# Nanobody substitutions at the interface with a DUF4242 domain-containing protein

The target is a DUF4242 domain-containing protein from a Chloroflexota bacterium.

Target sequence: MLGDTTPGFSTGLSTLPDSLARRSAHNGRSVSLFIVDRIIPGLTVQQLGIAQHAMVESARRLGGNGARIRYIRSTLIPAQSRCLCLFEADHRNLVRTVNETAQFPFSRIDEALELATPLTVTAT

Starting nanobody, numbered sequentially along the chain: QVQLQESGGGLVQAGGSLRLSCAASGTISSIYIAGWYRQAPGKQREWVAGILSGGYIAYADFVKGRFTISRDNAKNTVFLQMNSLKPEDTAVYYCNRFVFTPRGFLNPWGKGTQVTVSS

A model of the two together, with the target as the first chain:
Amino acid sequence: MLGDTTPGFSTGLSTLPDSLARRSAHNGRSVSLFIVDRIIPGLTVQQLGIAQHAMVESARRLGGNGARIRYIRSTLIPAQSRCLCLFEADHRNLVRTVNETAQFPFSRIDEALELATPLTVTAT
Amino acid sequence: QVQLQESGGGLVQAGGSLRLSCAASGTISSIYIAGWYRQAPGKQREWVAGILSGGYIAYADFVKGRFTISRDNAKNTVFLQMNSLKPEDTAVYYCNRFVFTPRGFLNPWGKGTQVTVSS
Repeated sequence: MLGDTTPGFSTGLSTLPDSLARRSAHNGRSVSLFIVDRIIPGLTVQQLGIAQHAMVESARRLGGNGARIRYIRSTLIPAQSRCLCLFEADHRNLVRTVNETAQFPFSRIDEALELATPLTVTAT
Repeated sequence: QVQLQESGGGLVQAGGSLRLSCAASGTISSIYIAGWYRQAPGKQREWVAGILSGGYIAYADFVKGRFTISRDNAKNTVFLQMNSLKPEDTAVYYCNRFVFTPRGFLNPWGKGTQVTVSS
């Protein structure tokens, strides 16, 4: 019988093998992921959508000038009035530039890793 | 501490035009998200158009090509030019401005202005 011994990933980011961490790529070269964290009480989904489009356009313009940066997605947590915006970029400063150009305030920018969903082994 | 005043509503025949204005007064910030919303009787308030302080503009799908949002930052005023009006555009139109300040956020609404489009 083959047991699935893969543990949960809840506390093990610092102990994960590099092969399990997803790295972003741009033009075949590795880039880093960044999360822009902002808490903006009272912001509606429609207002956030306007700001999201501004961030996408700012990143596209900067990327068109040769900088390695791309907006990926935003995740809204309505109960916390909180939006987490995911970018890939060479440097934190590129992410800051995009957000400042869009004039969309933020609390902090952190480098991030994404983990893929584990595969389940099925015995026959 | 930010007050918004809409103006420019009224009665117009289908195919006509109106220009709405939203003047802001009080504590003014250079960083904001402004928008127009509308609410017909018995319906939910819906977003119409928006503009960021940085100049990016967006519209709801149903108003593309007919309405234009613009602004005059020196007068702290946002406009909605409404052309080719249809009876289904009849609603109270509200402006809103989400304002970013060093101490927090303000999200005032105007009192609304009635737009009535007759067939």

Nothing here is measured in a laboratory: the structures are computed, and each effect is judged from how favorable the predicted interface looks.

## The target's Gln103 loop

Round 1 makes the CDR1 substitution I31N, which is predicted to be tolerated. The binder's Ile31 rests against target Pro105, whereas Asn31 forms a hydrogen bond with the backbone of target Gln103. Elsewhere, binder Tyr56 loses contact with target His53. The polar gain may roughly offset the lost packing, and the starting design is retained.

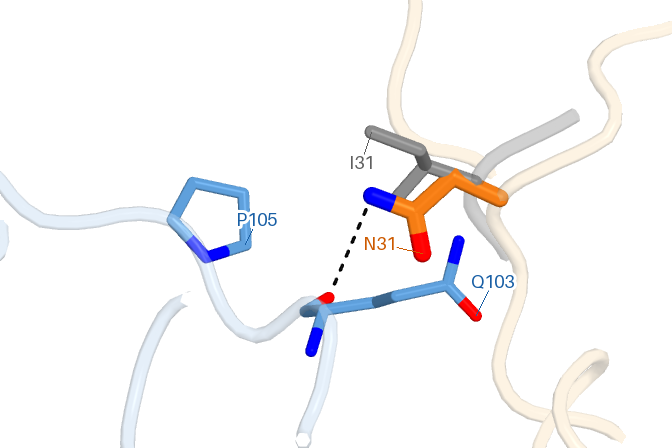
I31N near target Gln103 and Pro105, with the old side chain in gray, the new one in orange and target residues in blue. Only one of the repeated predictions is pictured each time, with dashes for its possible hydrogen bonds; the text follows the consensus of the predictions, so the two can differ.

In round 2, S53V in CDR2 is predicted to weaken binding greatly. The binder's Ser53 hydrogen-bonds to target Gln103, and the variant cannot be placed reliably on the target. Valine removes the hydroxyl and adds branched bulk, either of which could be unwelcome beside this polar residue. Ser53 stays.

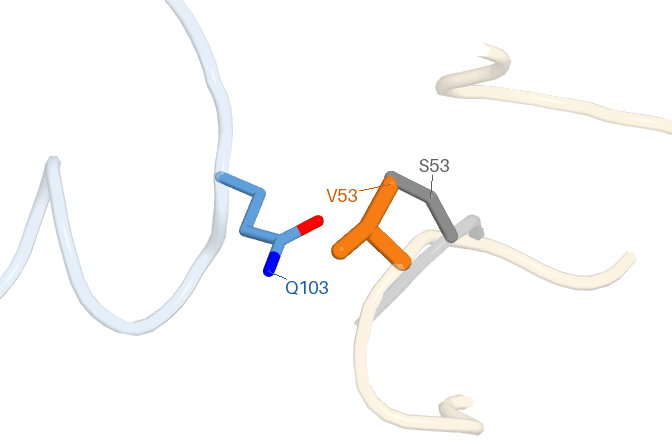
S53V beside target Gln103, with the variant overlaid on the earlier design's pose.

## CDR3 and the target's Ile40–Gln47 stretch

Round 3 combines F98M and F100I in CDR3, and predicted binding is essentially unchanged. Binder Phe98 lies across target Ile40, Pro41, Gly42, Leu43 and Gln47, of which Met98 retains Ile40 and Gln47. Binder Phe100 meets target Ile40, Phe104 and Pro105, while Ile100 reaches only the proline. The binder's Phe105 also gains contact with target Pro105. Nonpolar side chains seem sufficient here even without aromatic rings, but the pair offers no advantage and is not kept.

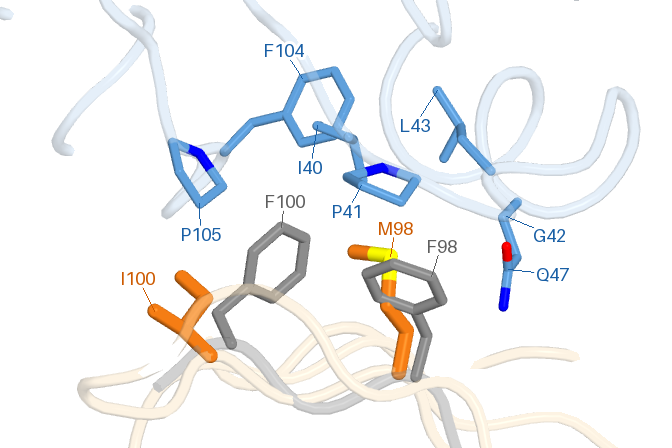
F98M and F100I with target Ile40 through Leu43, Gln47, Phe104 and Pro105.

With F105P in round 4, again in CDR3, the modelled interaction stays about as strong. The binder's phenylalanine covers target Ile40 and Pro41, and the smaller proline still touches Pro41. This ring's contact with Ile40 therefore looks dispensable, perhaps because binder Phe98 and Phe100 also lie against that residue. The starting design remains the best design so far.

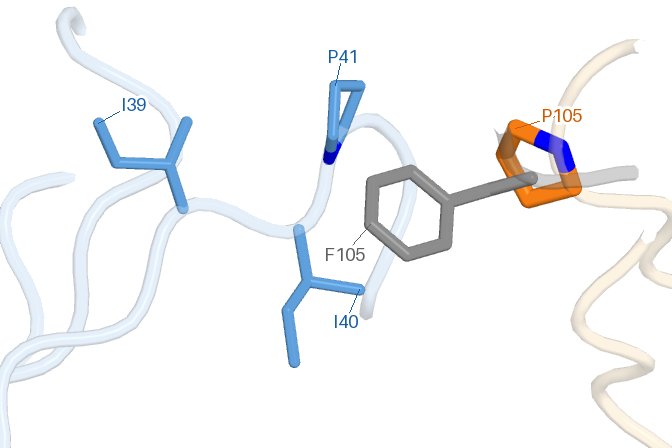
F105P next to target Ile39, Ile40 and Pro41.

The CDR3 substitution in round 5, N96T, is predicted to impair binding. Binder Asn96 hydrogen-bonds to Gln47 on a target helix, and the variant's placement is uncertain. Threonine is also polar, but it is shorter and branched, so its hydroxyl may not reach the partner that the asparagine amide does. The substitution is dropped.

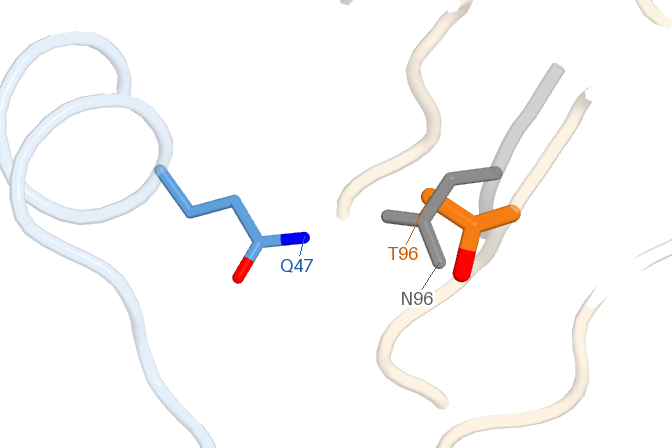
N96T beside target Gln47.

## Between the target's Ile50 and Gln103

Round 6 pairs I33F in CDR1 with G54N in CDR2, and the modelled interaction gets weaker. Binder Ile33 fits against target Gln47 and Ile50, while binder Gly54 only grazes target Gln103. No dependable arrangement emerges for the variant. Both substitutions add bulk, and this round alone cannot separate their effects. Neither is adopted.

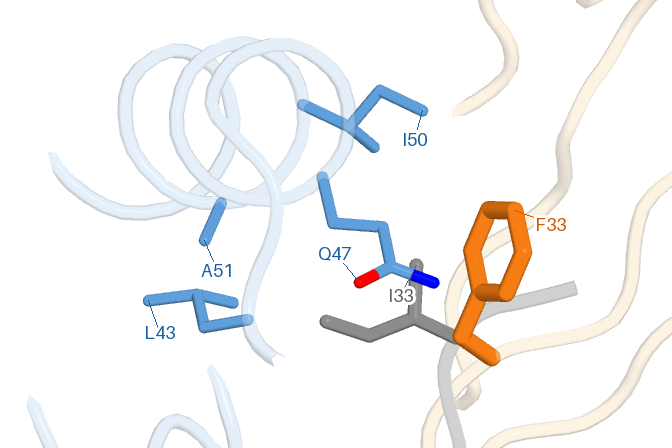
I33F among target Leu43, Gln47, Ile50 and Ala51.

Round 7 tests G54N alone, and it is predicted to be tolerated. Unlike glycine, binder Asn54 lies against target Ala102 and Gln103 and hydrogen-bonds to the backbone of target Thr101, while its own backbone bonds to Gln103. The contacts do not explain why these additions bring no gain, and the substitution is not kept. The result does point to I33F as the likely problem in round 6, perhaps because a phenyl ring crowds the target helix.

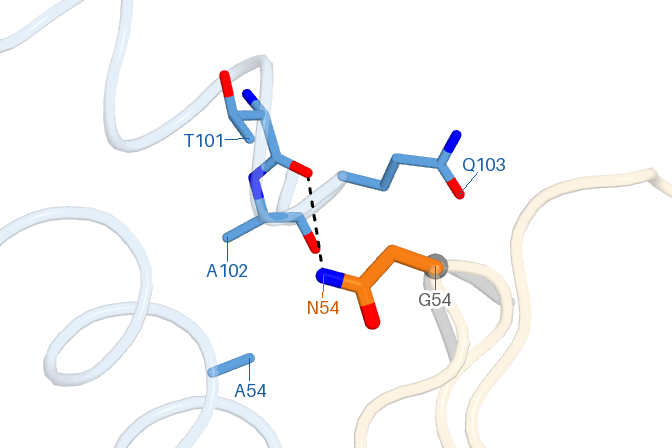
G54N with target Ala54, Thr101, Ala102 and Gln103.

The round 8 variant, carrying S53L in CDR2, is predicted to bind much more weakly. Like valine, leucine cannot supply the serine's hydrogen bond to target Gln103, and the model again settles on no clear complex. Since leucine branches farther from the backbone, the shared difficulty is probably greater size or lost polarity rather than one particular shape. Binder Ser53 is retained.

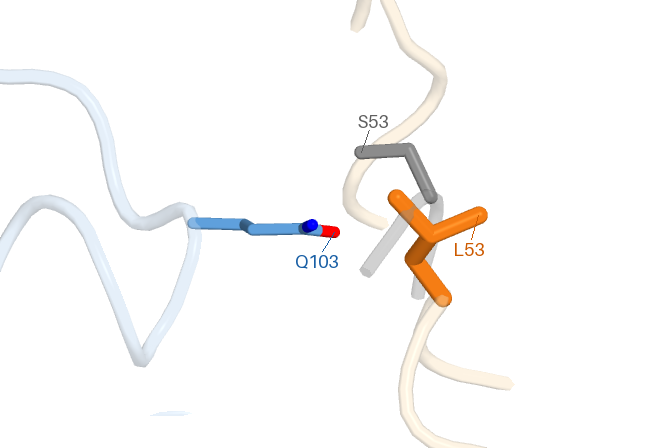
S53L beside target Gln103.

Round 9 introduces G50F in CDR2 and F105I in CDR3, a combination predicted to be damaging. Binder Gly50 makes only marginal contact with target Ile50, and binder Phe105 sits on target Ile40 and Pro41. The variant's contacts cannot be read with confidence. The earlier tolerance of proline at binder position 105 casts suspicion on the large ring replacing glycine, but neither substitution is isolated. Both are discarded.

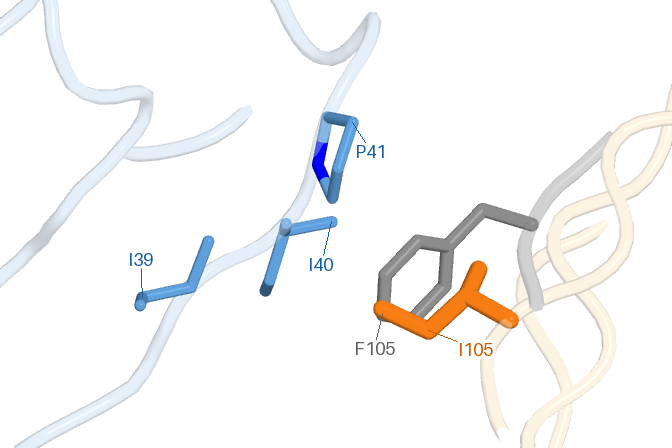
F105I next to target Ile39, Ile40 and Pro41.

In round 10, G50S in CDR2 is predicted to strengthen binding greatly. Binder Ser50 sits snugly against target Ile50, which the glycine scarcely reached. No new hydrogen bond to the target appears, so a plausible reading is that a small side chain fills a gap beside the helix. Replacing a flexible glycine may also steady CDR2. This variant becomes the best design so far.

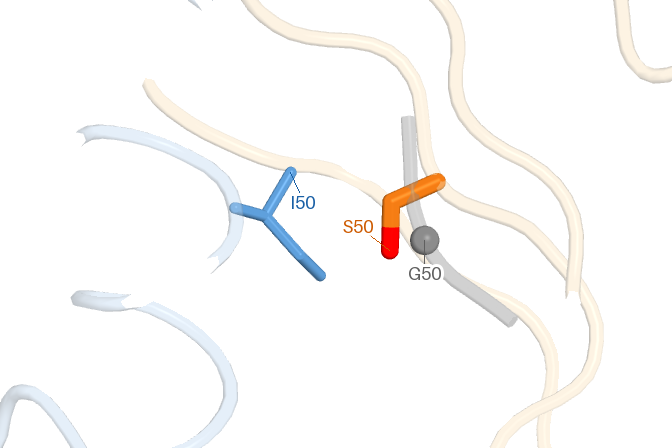
G50S against target Ile50.

## The target loops flanking the helix

Round 11 places F98R in CDR3 of the Ser50 design, and the modelled interaction gets far weaker. Here binder Phe98 contacts target Ile40, Gly42 and Leu43, and the arginine variant yields no trustworthy complex. A charged side chain is presumably costly to bury on this largely nonpolar patch, which fits the tolerance of uncharged methionine in round 3. Phe98 stays.

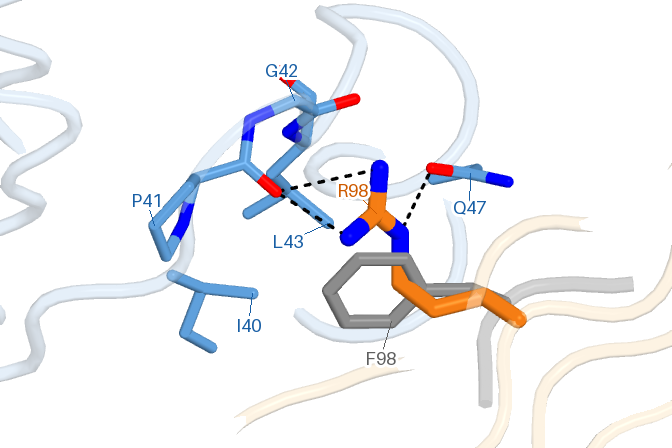
F98R with target Ile40 through Leu43 and Gln47.

Together, S53N in CDR2 and N107Y in CDR3 are predicted to impair binding severely in round 12. In the best design so far, binder Ser53 only brushes target Ala102 and Gln103, while binder Asn107 hydrogen-bonds to target Gln47 and the backbone of target Gly42. The variant's position is unresolved. Tyrosine is unlikely to reproduce the amide's bonding geometry, and asparagine, like valine and leucine, may be too large at position 53. Either could be responsible, and neither is kept.

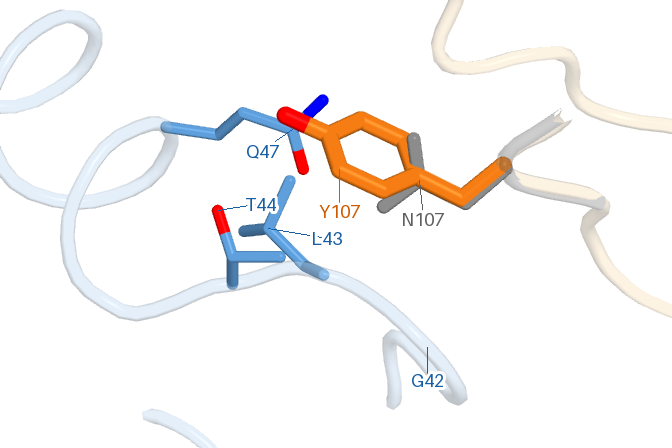
N107Y near target Gly42, Leu43, Thr44 and Gln47, with the variant overlaid on the earlier design's pose.

Round 13 brings S30F in CDR1 and G54S in CDR2, and the variant is predicted to bind more tightly. Binder Ser30 has no consistent contact with the target, and Phe30 only skims target Gln103. Binder Ser54 nestles against target Ala102 and Gln103, where glycine made glancing contact with these residues and Thr101. The serine is the more visible change, but Asn54 also added contacts without benefit, so credit cannot be assigned to either substitution alone. Both are carried forward.

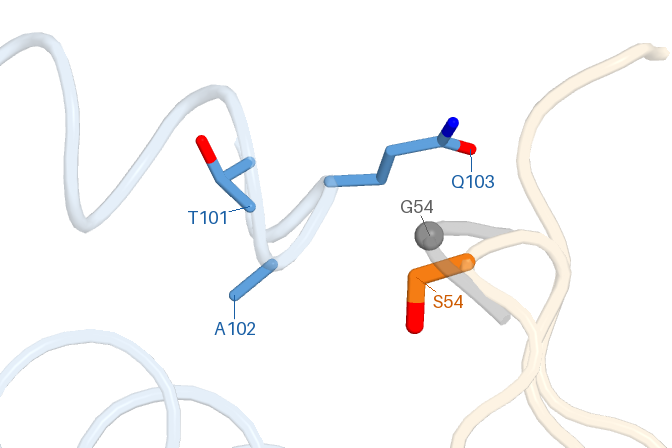
G54S beside target Thr101, Ala102 and Gln103.

The CDR2 substitution L52N, in round 14, is predicted to improve binding. Binder Leu52 leans on Ile50 and Ala51 of the target helix, whereas Asn52 hydrogen-bonds to the backbone of target Ala102. Binder Ile31 now meets target Gln103, and binder Ile33 regains contact with target Ile50. The amide may anchor CDR2 to the target loop while neighboring side chains make up for the leucine's packing. Asn52 joins the best design so far.

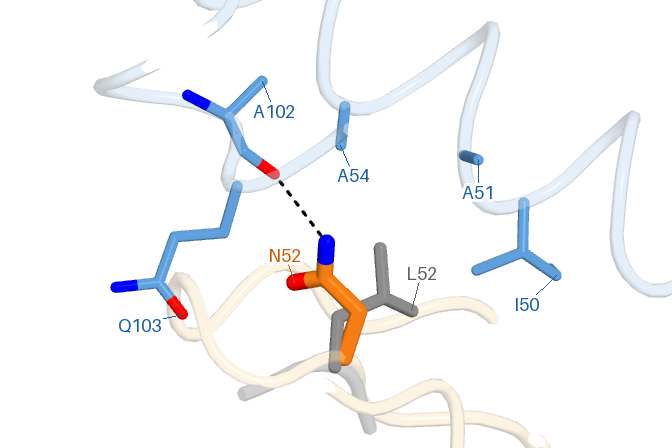
L52N with target Ile50, Ala51, Ala54, Ala102 and Gln103.

## Along the target's Gln46–Ala54 helix

In round 15, Y56I in CDR2 is predicted to be highly damaging. Binder Tyr56 spans target Ile50, His53 and Ala54, and the variant has no well-defined placement. Isoleucine is hydrophobic but shorter, and probably cannot cover successive helical turns as the broad, flat ring does. The tyrosine is retained.

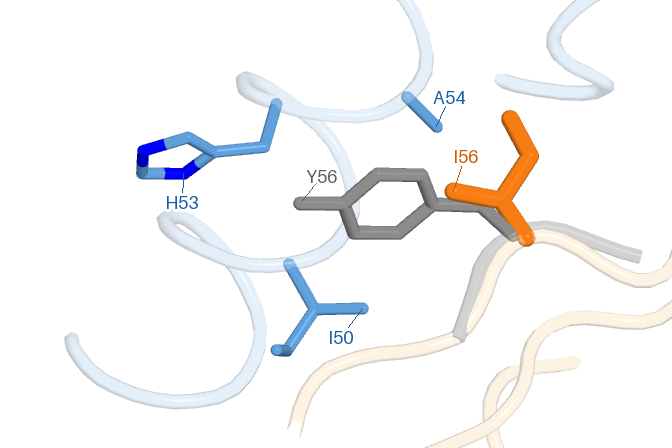
Y56I near target Ile50, His53 and Ala54, with the variant overlaid on the earlier design's pose.

Round 16 makes S50D in CDR2, which is predicted to weaken binding sharply. Binder Ser50 lies directly against target Ile50, and the aspartate variant cannot be docked convincingly. A carboxylate pressed against a hydrocarbon side chain would lose water without gaining a partner, and its extra bulk may also be hard to fit. Ser50 stays.

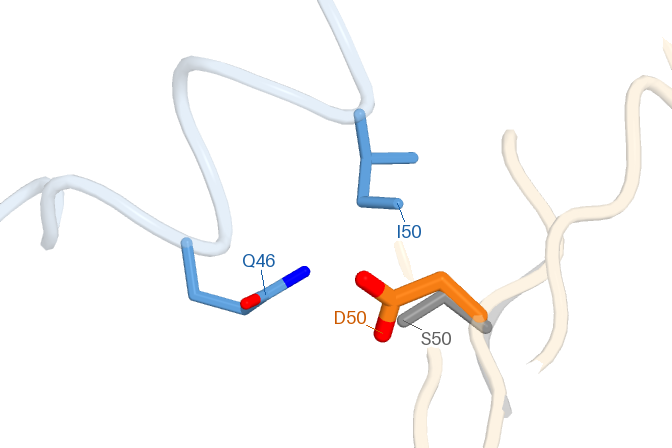
S50D near target Gln46 and Ile50, with the variant overlaid on the earlier design's pose.

Round 17 combines S50G in CDR2 with F98R in CDR3, and the variant is predicted to bind more weakly. Back at glycine, binder position 50 hardly reaches target Ile50. Binder Arg98 keeps the phenylalanine's packing with target Ile40 and Gln47, loses that with Gly42 and Leu43, and hydrogen-bonds to Gln47 and the backbone of Pro41 and Gly42.

Elsewhere, binder Ser54 gives up packing with target Ala102 but hydrogen-bonds to target Gln103 and the Thr101 backbone. Binder Tyr56 shifts from target Ile50 toward Glu57, and the framework's Tyr37 loses target Gln46. The new polar contacts apparently do not repay the lost packing. Rounds 10 and 11 suggest that both substitutions could contribute, although the contacts leave unclear why this drop is milder than that for F98R alone. Neither is kept.

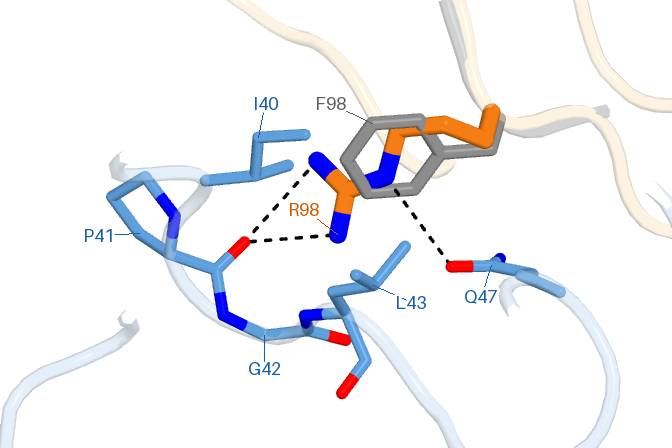
F98R alongside target Ile40 through Leu43 and Gln47.

## The assembled interface

The best design overall is the one from round 14, carrying S30F, G50S, L52N and G54S. It is predicted to bind much more tightly than the starting nanobody, and its interface is modelled with confidence.

Its sequence is: QVQLQESGGGLVQAGGSLRLSCAASGTISFIYIAGWYRQAPGKQREWVASINSSGYIAYADFVKGRFTISRDNAKNTVFLQMNSLKPEDTAVYYCNRFVFTPRGFLNPWGKGTQVTVSS

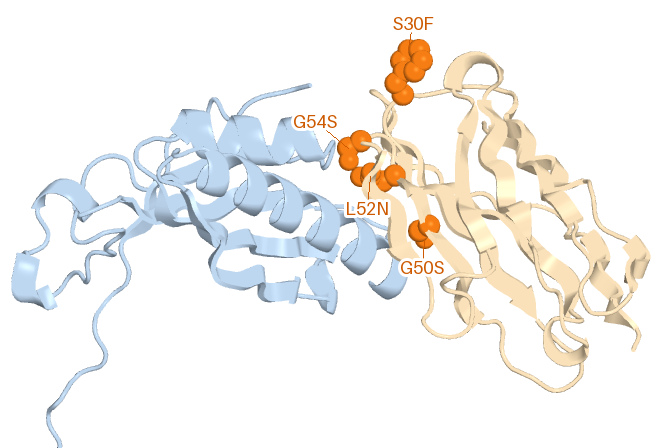
The whole final complex, with the target in pale blue, the binder in pale orange and side chains that differ from the start as orange spheres.

On the target helix, the predictions favor close, uncharged packing around Ile50. The binder supplies this with Ile33, a small serine at position 50 and the aromatic Tyr56, which extends to target His53 and Ala54. Framework Trp47 adds to the packing and, with Tyr37, meets target Gln46, though neither is varied here. Target Gln47 is matched by the amides of binder Asn96 and Asn107, the latter also bonding to the backbone of target Gly42.

Around target Ile40, the predictions favor nonpolar CDR3 side chains at binder positions 98, 100 and 105, with some freedom in shape. At target Ala102 and Gln103, they favor compact polar CDR2 residues, namely Asn52 and Ser53, accompanied by Ser54, whose benefit is seen only together with Phe30.

The predictions disfavor aspartate at binder position 50, arginine at 98, larger side chains at 53, and shortening Tyr56 or Asn96. Phenylalanine at 33 or 50 and tyrosine at 107 are also suspect, although each appears only in combination. Additional hydrogen bonds alone do not ensure tighter predicted binding.